Researcher: How does a binder hold a surface where arginines and lysines lie among aromatic rings and small hydrophobic side chains? The target is a CAP-Gly domain-containing protein: MYMWLLLQVLNKVLQVGDRCEVRVRGATARRGVVSFKGETKFREGIWIGITYDLPVGKNDGAVAGERYFQCADKHGGFVRPVDVETGDFPPLEDDMDEI

The starting nanobody, our first working design, is: QVQLVESGGGLAQAGGSLRLSCAASGRPVGSLDVAWFRQPPGKEREFVAAGSWSDDTTYYADSVKGRFTISRDNAKNTVYLQMNSLKPEDTAVYYCAADEEAIDWFGDDYEYWGQGTQVTVSS

Folding the sequences together gives this model.
Amino acid sequence: MYMWLLLQVLNKVLQVGDRCEVRVRGATARRGVVSFKGETKFREGIWIGITYDLPVGKNDGAVAGERYFQCADKHGGFVRPVDVETGDFPPLEDDMDEI
Amino acid sequence: QVQLVESGGGLAQAGGSLRLSCAASGRPVGSLDVAWFRQPPGKEREFVAAGSWSDDTTYYADSVKGRFTISRDNAKNTVYLQMNSLKPEDTAVYYCAADEEAIDWFGDDYEYWGQGTQVTVSS
């Protein structure tokens, strides 16, 4: 699929600000907000920046000194568009953090 | 340039254990995020486990939680996957992967990959 065609499809179904769920084969699903989409300097192709609701990411919105979005540390991550579904995904509650 | 070489695969019986090794060269494993993926016969590659170089954070696929443990030995520049309580569905080619950039934990877009090691678990 040409990059331009993929980007046109993404513009219809995936917007910055959308609630989403990130699903990768084998891994537990993660929820958050789409905070970036587009090309990056760290690796070729289209990337989706996610601000996760929980600290299940790797970064704070920056990679290799380049900032793509801003969030709390370990709440940020970059994934491929195929791994992201937008929709009615309310935040996951973290009731396991008891004092 | 990083090279990864897996070893320790083989044949096991259900309920048994194996330890996979991922020997790294070119960079210290202490400066890399490292993950294990597997590809079952006739299926797509899937995430198994990952570990952060910057802290002790580890992540596991739900299917292996409590049975598999990722660890590393910086002095030997090696990452391990200890696999206990093996099941036939654990049969797969297991891949070690590493990345210099802090992109994300679970995606299979890691920069460096090993050749894979076959694990076969018989009932």

Modeller: It has to compensate for the water that charged groups lose on contact. All structures and binding outcomes here are computed, not measured. Numbering runs sequentially along each chain, without an antibody scheme.

Researcher: Would Asp99Gln with Phe106Glu, both in CDR3, make a stronger or weaker candidate?

Modeller: Far weaker, by prediction. Binder position 99 loses its salt bridge to target Arg43, as does binder Glu111. The new Glu106 still touches target Val24 and Ala27 and pairs with Arg30, apparently too little compensation.

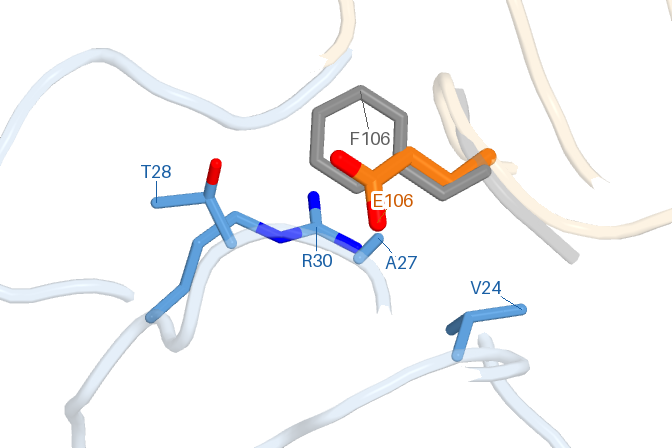
Phe106Glu is shown with the old side chain gray, the new orange, and target Val24, Ala27 and Arg30 blue. In every panel, a dashed line is a polar contact in that particular model; a bond that most other predictions lack is treated as absent in the text.

Researcher: With Asp55Pro in CDR2 and Phe106Lys, would the complex be more or less stable?

Modeller: Far less stable, as modelled. Proline cannot keep aspartate's salt bridge to target Lys74, and lysine puts positive charge where the ring lay against target Arg30. Either could hurt, but the mutant cannot be placed reliably.

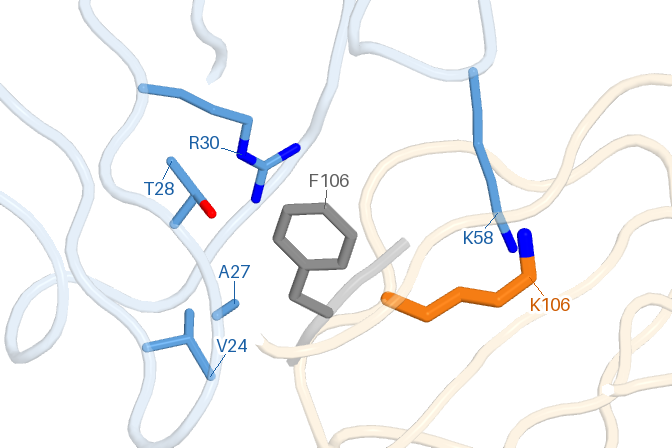
Phe106Lys is overlaid on the earlier pose beside target Val24, Ala27 and Arg30.

Researcher: Is the CDR3 mutant Asp104Asn a better binder than the working design?

Modeller: No, it is predicted to be poorer. Aspartate pairs with target Arg30, hydrogen-bonds to Tyr52 and rests against Val79. Asparagine loses all three while gaining a bond to target Phe78's backbone. Their shapes are similar, so charge probably matters.

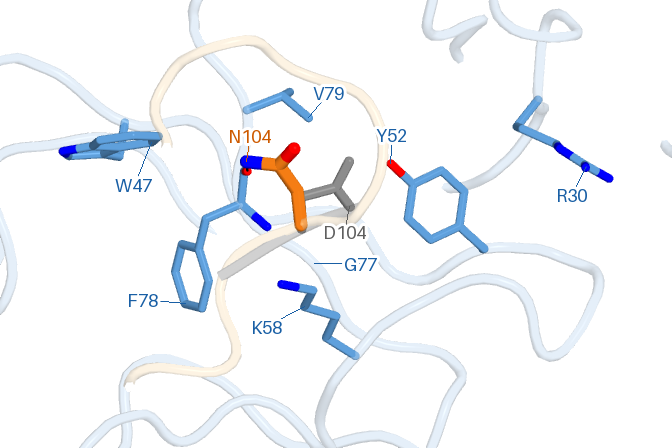
Asp104Asn is shown among target Arg30, Tyr52, Phe78 and Val79.

Researcher: Can Glu111Ala, in CDR3, out-bind the working design?

Modeller: No, the prediction is a tie. Its salt bridge to target Arg43 goes, while other loop contacts are both gained and lost. That bridge seems dispensable.

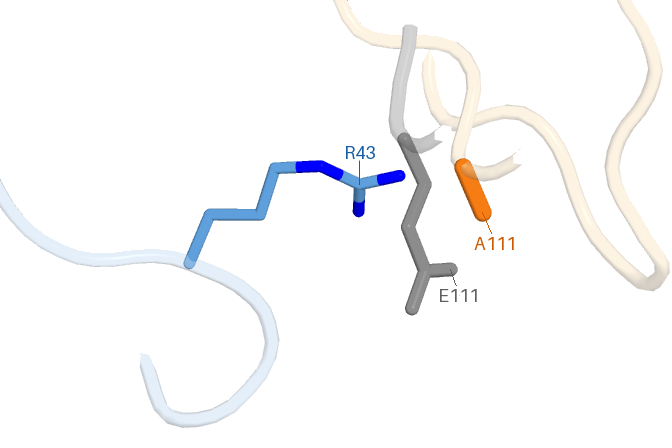
Glu111Ala is shown beside target Arg43.

Researcher: Is the binder worse after Asp104Asn with Glu111Arg?

Modeller: Yes, it is expected to bind worse. The salt bridges to target Arg30 and Arg43 disappear from these positions, and binder Ala102 lets go of target Lys58 and Asn59. Asp104Asn alone fares similarly, so the arginine may add little harm.

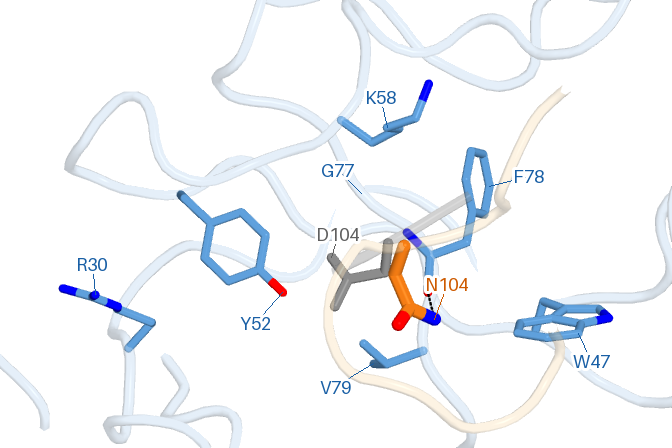
Asp104Asn appears with target Arg30, Lys58 and Phe78.

Researcher: Would Ala102Phe with Ile103Asp, in CDR3, be stronger or weaker?

Modeller: Much weaker in the prediction. Isoleucine nestles against target Phe42, Trp47 and Phe78. Aspartate bonds to target Asn59 but touches only Phe78 of those rings, losing the backbone pairing with it. Phenylalanine reaches target Arg43. Charge among aromatics is plausibly costly, though neither change is isolated.

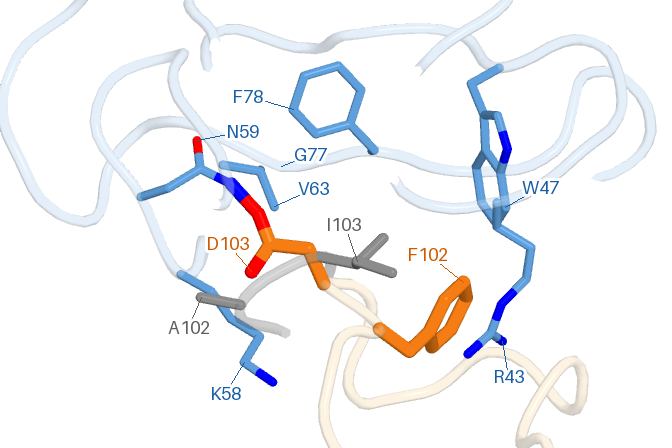
Ala102Phe and Ile103Asp are shown near target Arg43, Trp47, Asn59 and Phe78.

Researcher: Would Phe106Ile make the complex more or less stable?

Modeller: Less stable, as computed. Isoleucine meets the same target residues, Val24, Ala27 and Arg30, but the binder loop loses backbone hydrogen bonds to target Lys58 and Asn59. A flat ring may seat the loop better than a branched chain.

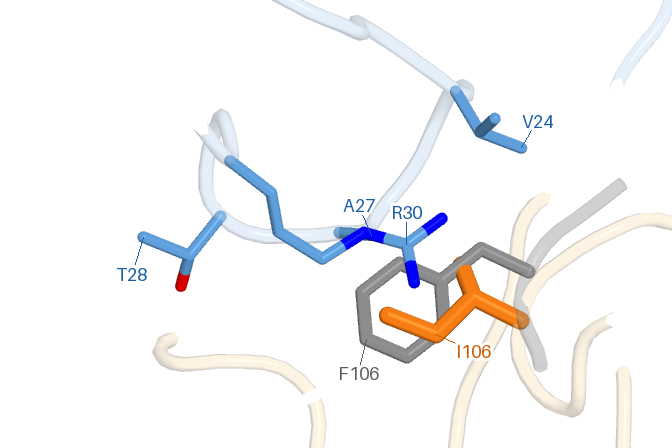
Phe106Ile is shown against target Val24, Ala27 and Arg30.

Researcher: Is the Asp99Lys version a better binder?

Modeller: No, its predicted binding is far poorer. The salt bridge to target Arg43 vanishes, and several contacts with target Lys58 go, although binder Ser52 gains one. Replacing attraction with like-charge repulsion probably contributes.

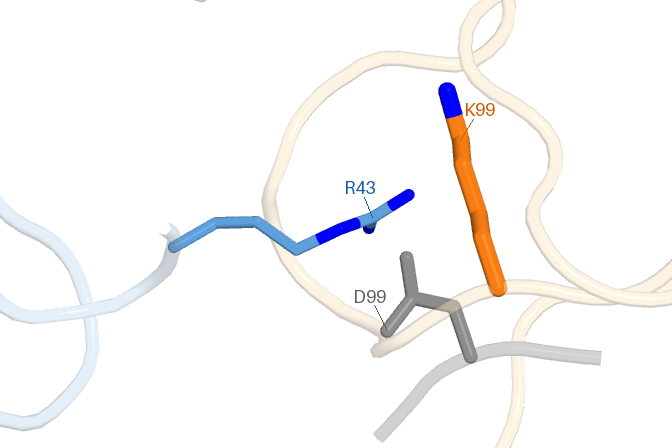
Asp99Lys is shown beside target Arg43.

Researcher: Can Asp99Pro out-bind the working design?

Modeller: No, it is predicted to fall far short. No dependable arrangement emerges. Proline restricts the backbone, but it also shares a simpler deficit with glutamine and lysine: no negative charge for target Arg43.

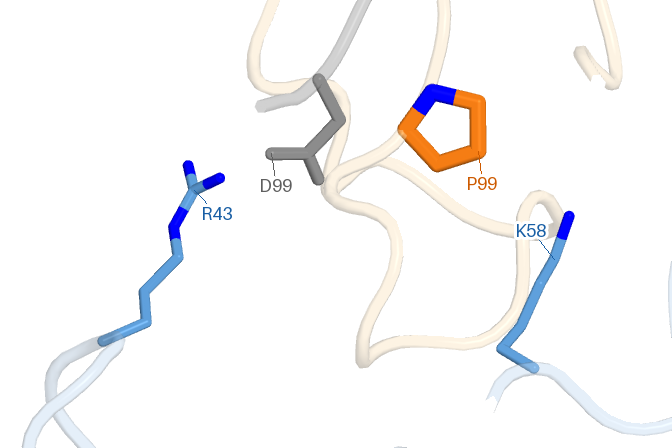
Asp99Pro appears with target Arg43 and Lys58.

Researcher: Is binding worse after Ala102Tyr with Glu111Asp?

Modeller: Yes, far worse in the model. Aspartate preserves the bridge to target Arg43, whereas tyrosine loses alanine's contact with target Lys58 and its backbone bond to Asn59. Bulk at binder position 102 is the likelier cause, though unproven.

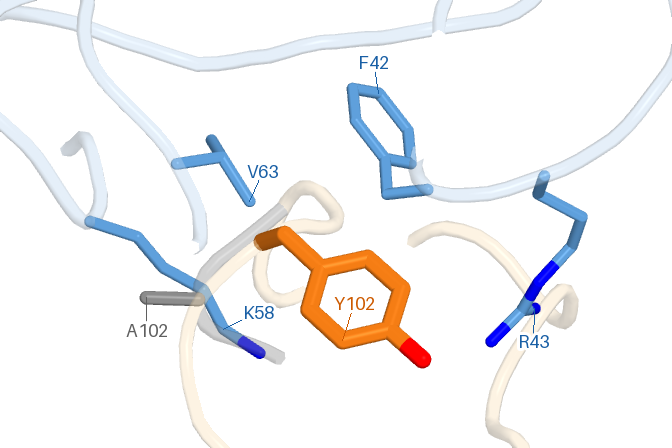
Ala102Tyr is shown among target Phe42, Arg43, Lys58 and Val63.

Researcher: Would Trp53Leu with Thr58Ile, in CDR2, be stronger or weaker?

Modeller: Stronger, by prediction, and both enter the working design. Neither position touches the target consistently, before or after, so their contacts do not explain the gain, and neither can be credited alone.

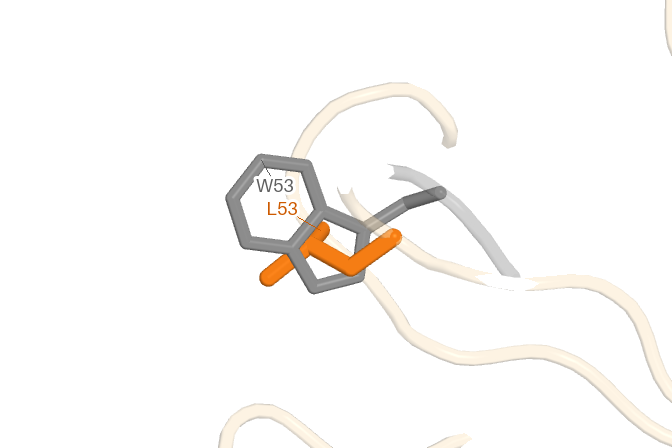
Trp53Leu is shown with no target residue near enough to draw.

Researcher: With Gly107Arg in CDR3, would this new complex be more or less stable?

Modeller: About equally stable, as modelled, so glycine stays. Glycine grazes target Val24, while arginine lies against Val24, Val79 and Arg80 and pairs with target Asp83. However, it brings like charge near Arg80, binder Asp109 loses its bridge there, and binder Ile103 loses packing with target Phe78. These effects seem to cancel.

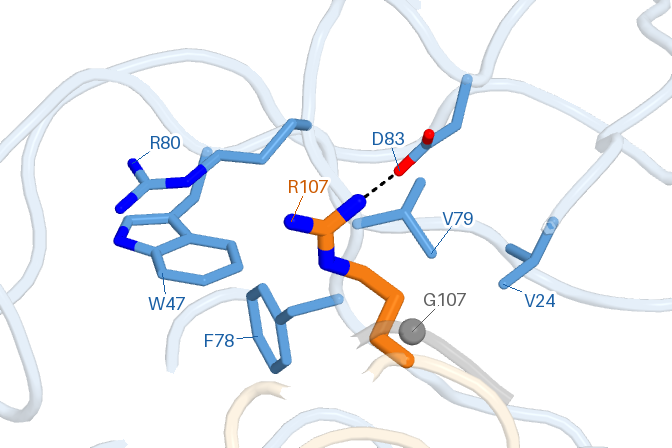
Gly107Arg is shown with target Val24, Val79, Arg80 and Asp83.

Researcher: Does Asp104Asn with Glu111Ala give a better binder?

Modeller: No, a far poorer one is predicted. Both positions lose their salt bridges, and binder Ile103 and Trp105 lose hydrogen bonds to the target backbone at Phe78 and Gly57. The disturbance appears to spread along the loop.

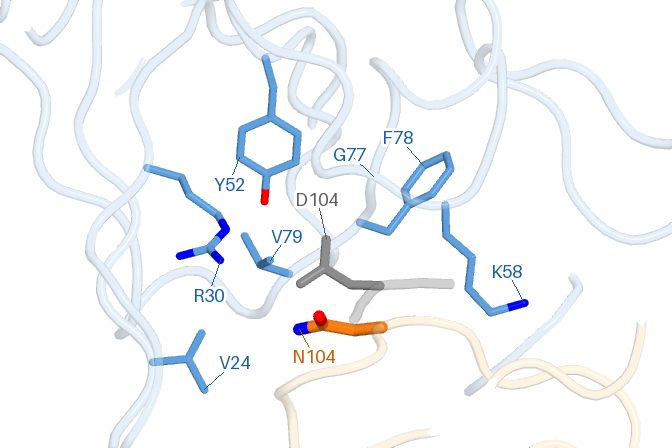
Asp104Asn appears among target Val24, Arg30, Tyr52 and Phe78.

Researcher: Can Asp104Gly with Glu111Val out-bind the working design?

Modeller: No, its computed binding falls short. Glycine has no side chain for target Arg30 or Tyr52, and valine only brushes target Arg43. The other contacts survive, perhaps explaining a smaller setback than the previous mutant's.

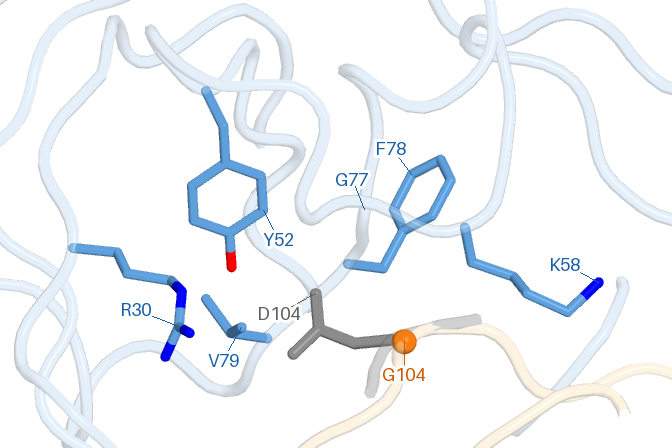
Asp104Gly is shown near target Arg30, Tyr52 and Lys58.

Researcher: Is the binder worse after Ile103Ser?

Modeller: No, it is predicted to bind better, and serine joins the working design. It gives up target Trp47 but keeps Phe42 and Phe78, including the backbone pairing, and its backbone gains a hydrogen bond to target Asn59. A small, uncharged side chain may let the loop settle without the burial cost of aspartate.

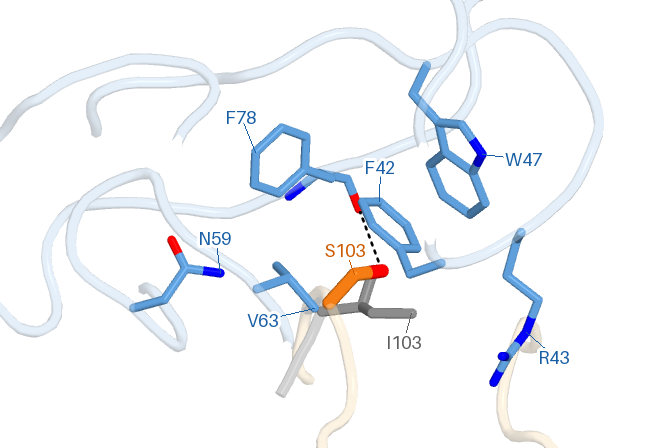
Ile103Ser is shown among target Phe42, Trp47, Asn59 and Phe78.

Researcher: Would Tyr59Ser in CDR2 with Asp109Ile in CDR3 be stronger or weaker?

Modeller: Much weaker, the model suggests. In the working design, the tyrosine bonds to target Pro55's backbone and leans on Val56, while the aspartate pairs with target Arg80 and contacts Arg43 and Trp47. The mutant has no trustworthy placement, and either change could be responsible.

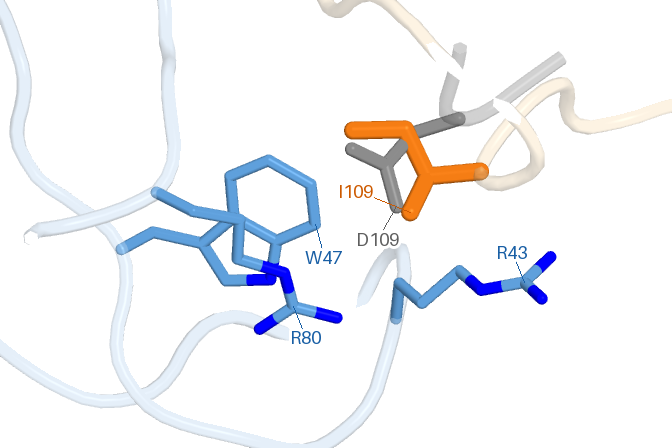
Asp109Ile appears with target Arg43, Trp47 and Arg80.

Researcher: If Asp104Asn went in beside binder Ser103, would the complex be more or less stable?

Modeller: Less stable, by prediction. Again a bond to target Phe78's backbone replaces contacts with Arg30, Tyr52 and Val79, so the preference for aspartate survives a different neighbour.

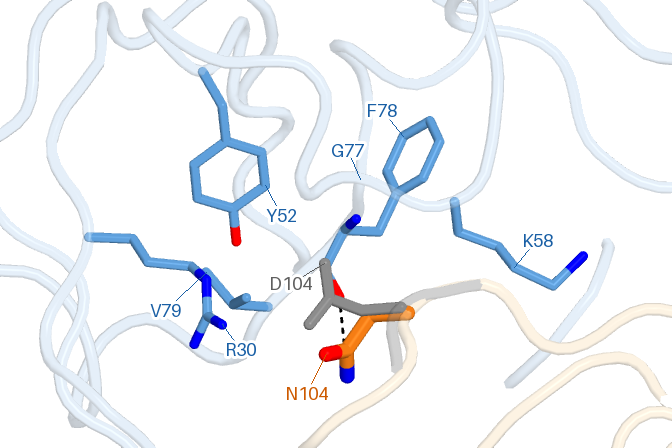
Asp104Asn is shown beside target Arg30, Tyr52, Phe78 and Val79.

Researcher: Is Ser103Ile with Asp104Asn better than the working design?

Modeller: No, it is modelled as far poorer. Isoleucine regains target Trp47 but loses Phe78 and Asn59, and asparagine makes only glancing contacts. The drop exceeds that of Asp104Asn alone, which supports serine at binder position 103.

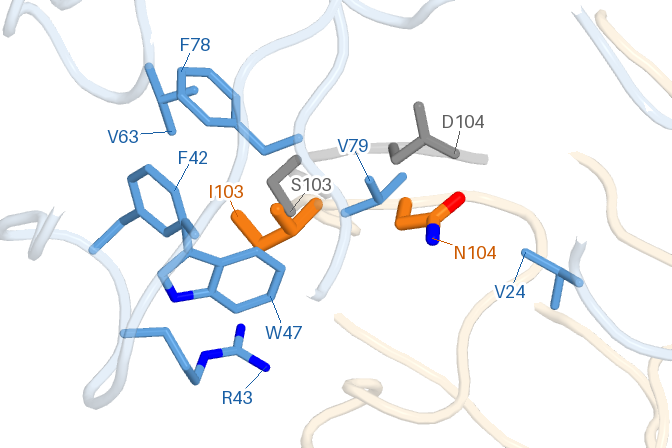
Ser103Ile and Asp104Asn are shown with target Phe42, Trp47, Phe78 and Val79.

Researcher: Can Phe106Gly out-bind the working design?

Modeller: No, it is expected to fall far short. Its position on the target is uncertain, but removing the ring presumably uncovers target Val24, Ala27 and Arg30 and loosens the loop.

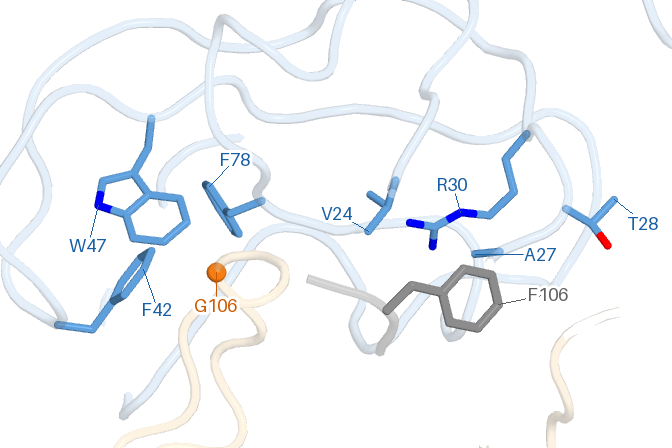
Phe106Gly is overlaid on the earlier pose near target Val24, Ala27 and Arg30.

Researcher: Which design comes out best overall?

Modeller: The one carrying Trp53Leu, Thr58Ile and Ile103Ser, predicted to bind far better than the start, with a confidently modelled interface: QVQLVESGGGLAQAGGSLRLSCAASGRPVGSLDVAWFRQPPGKEREFVAAGSLSDDTIYYADSVKGRFTISRDNAKNTVYLQMNSLKPEDTAVYYCAADEEASDWFGDDYEYWGQGTQVTVSS

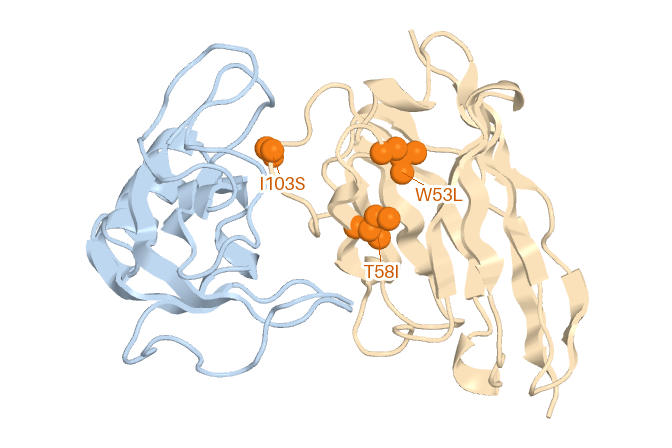
The final complex shows the target pale blue, the binder pale orange and the changed side chains as orange spheres.

Researcher: What does this target want from a binder?

Modeller: The predictions favor an acidic CDR3 facing the target's arginines: binder Asp99 for Arg43, Asp104 for Arg30 and, less certainly, Asp109 for Arg80. Binder Glu111 appears optional. They also favor phenylalanine at binder position 106 and small, neutral serine at 103, with Leu53 and Ile58 kept together.

Around that core, binder Asp33 and Trp105 hold target Lys58, binder Asp55 and Tyr59 meet target Lys74 and Val56, and framework Glu44 and Phe47 engage target Arg25, though none is tested alone. The predictions argue against removing the charge at binder position 99 or 104 or replacing the ring at 106, and, more tentatively, against bulk at 102 or an acid at 103.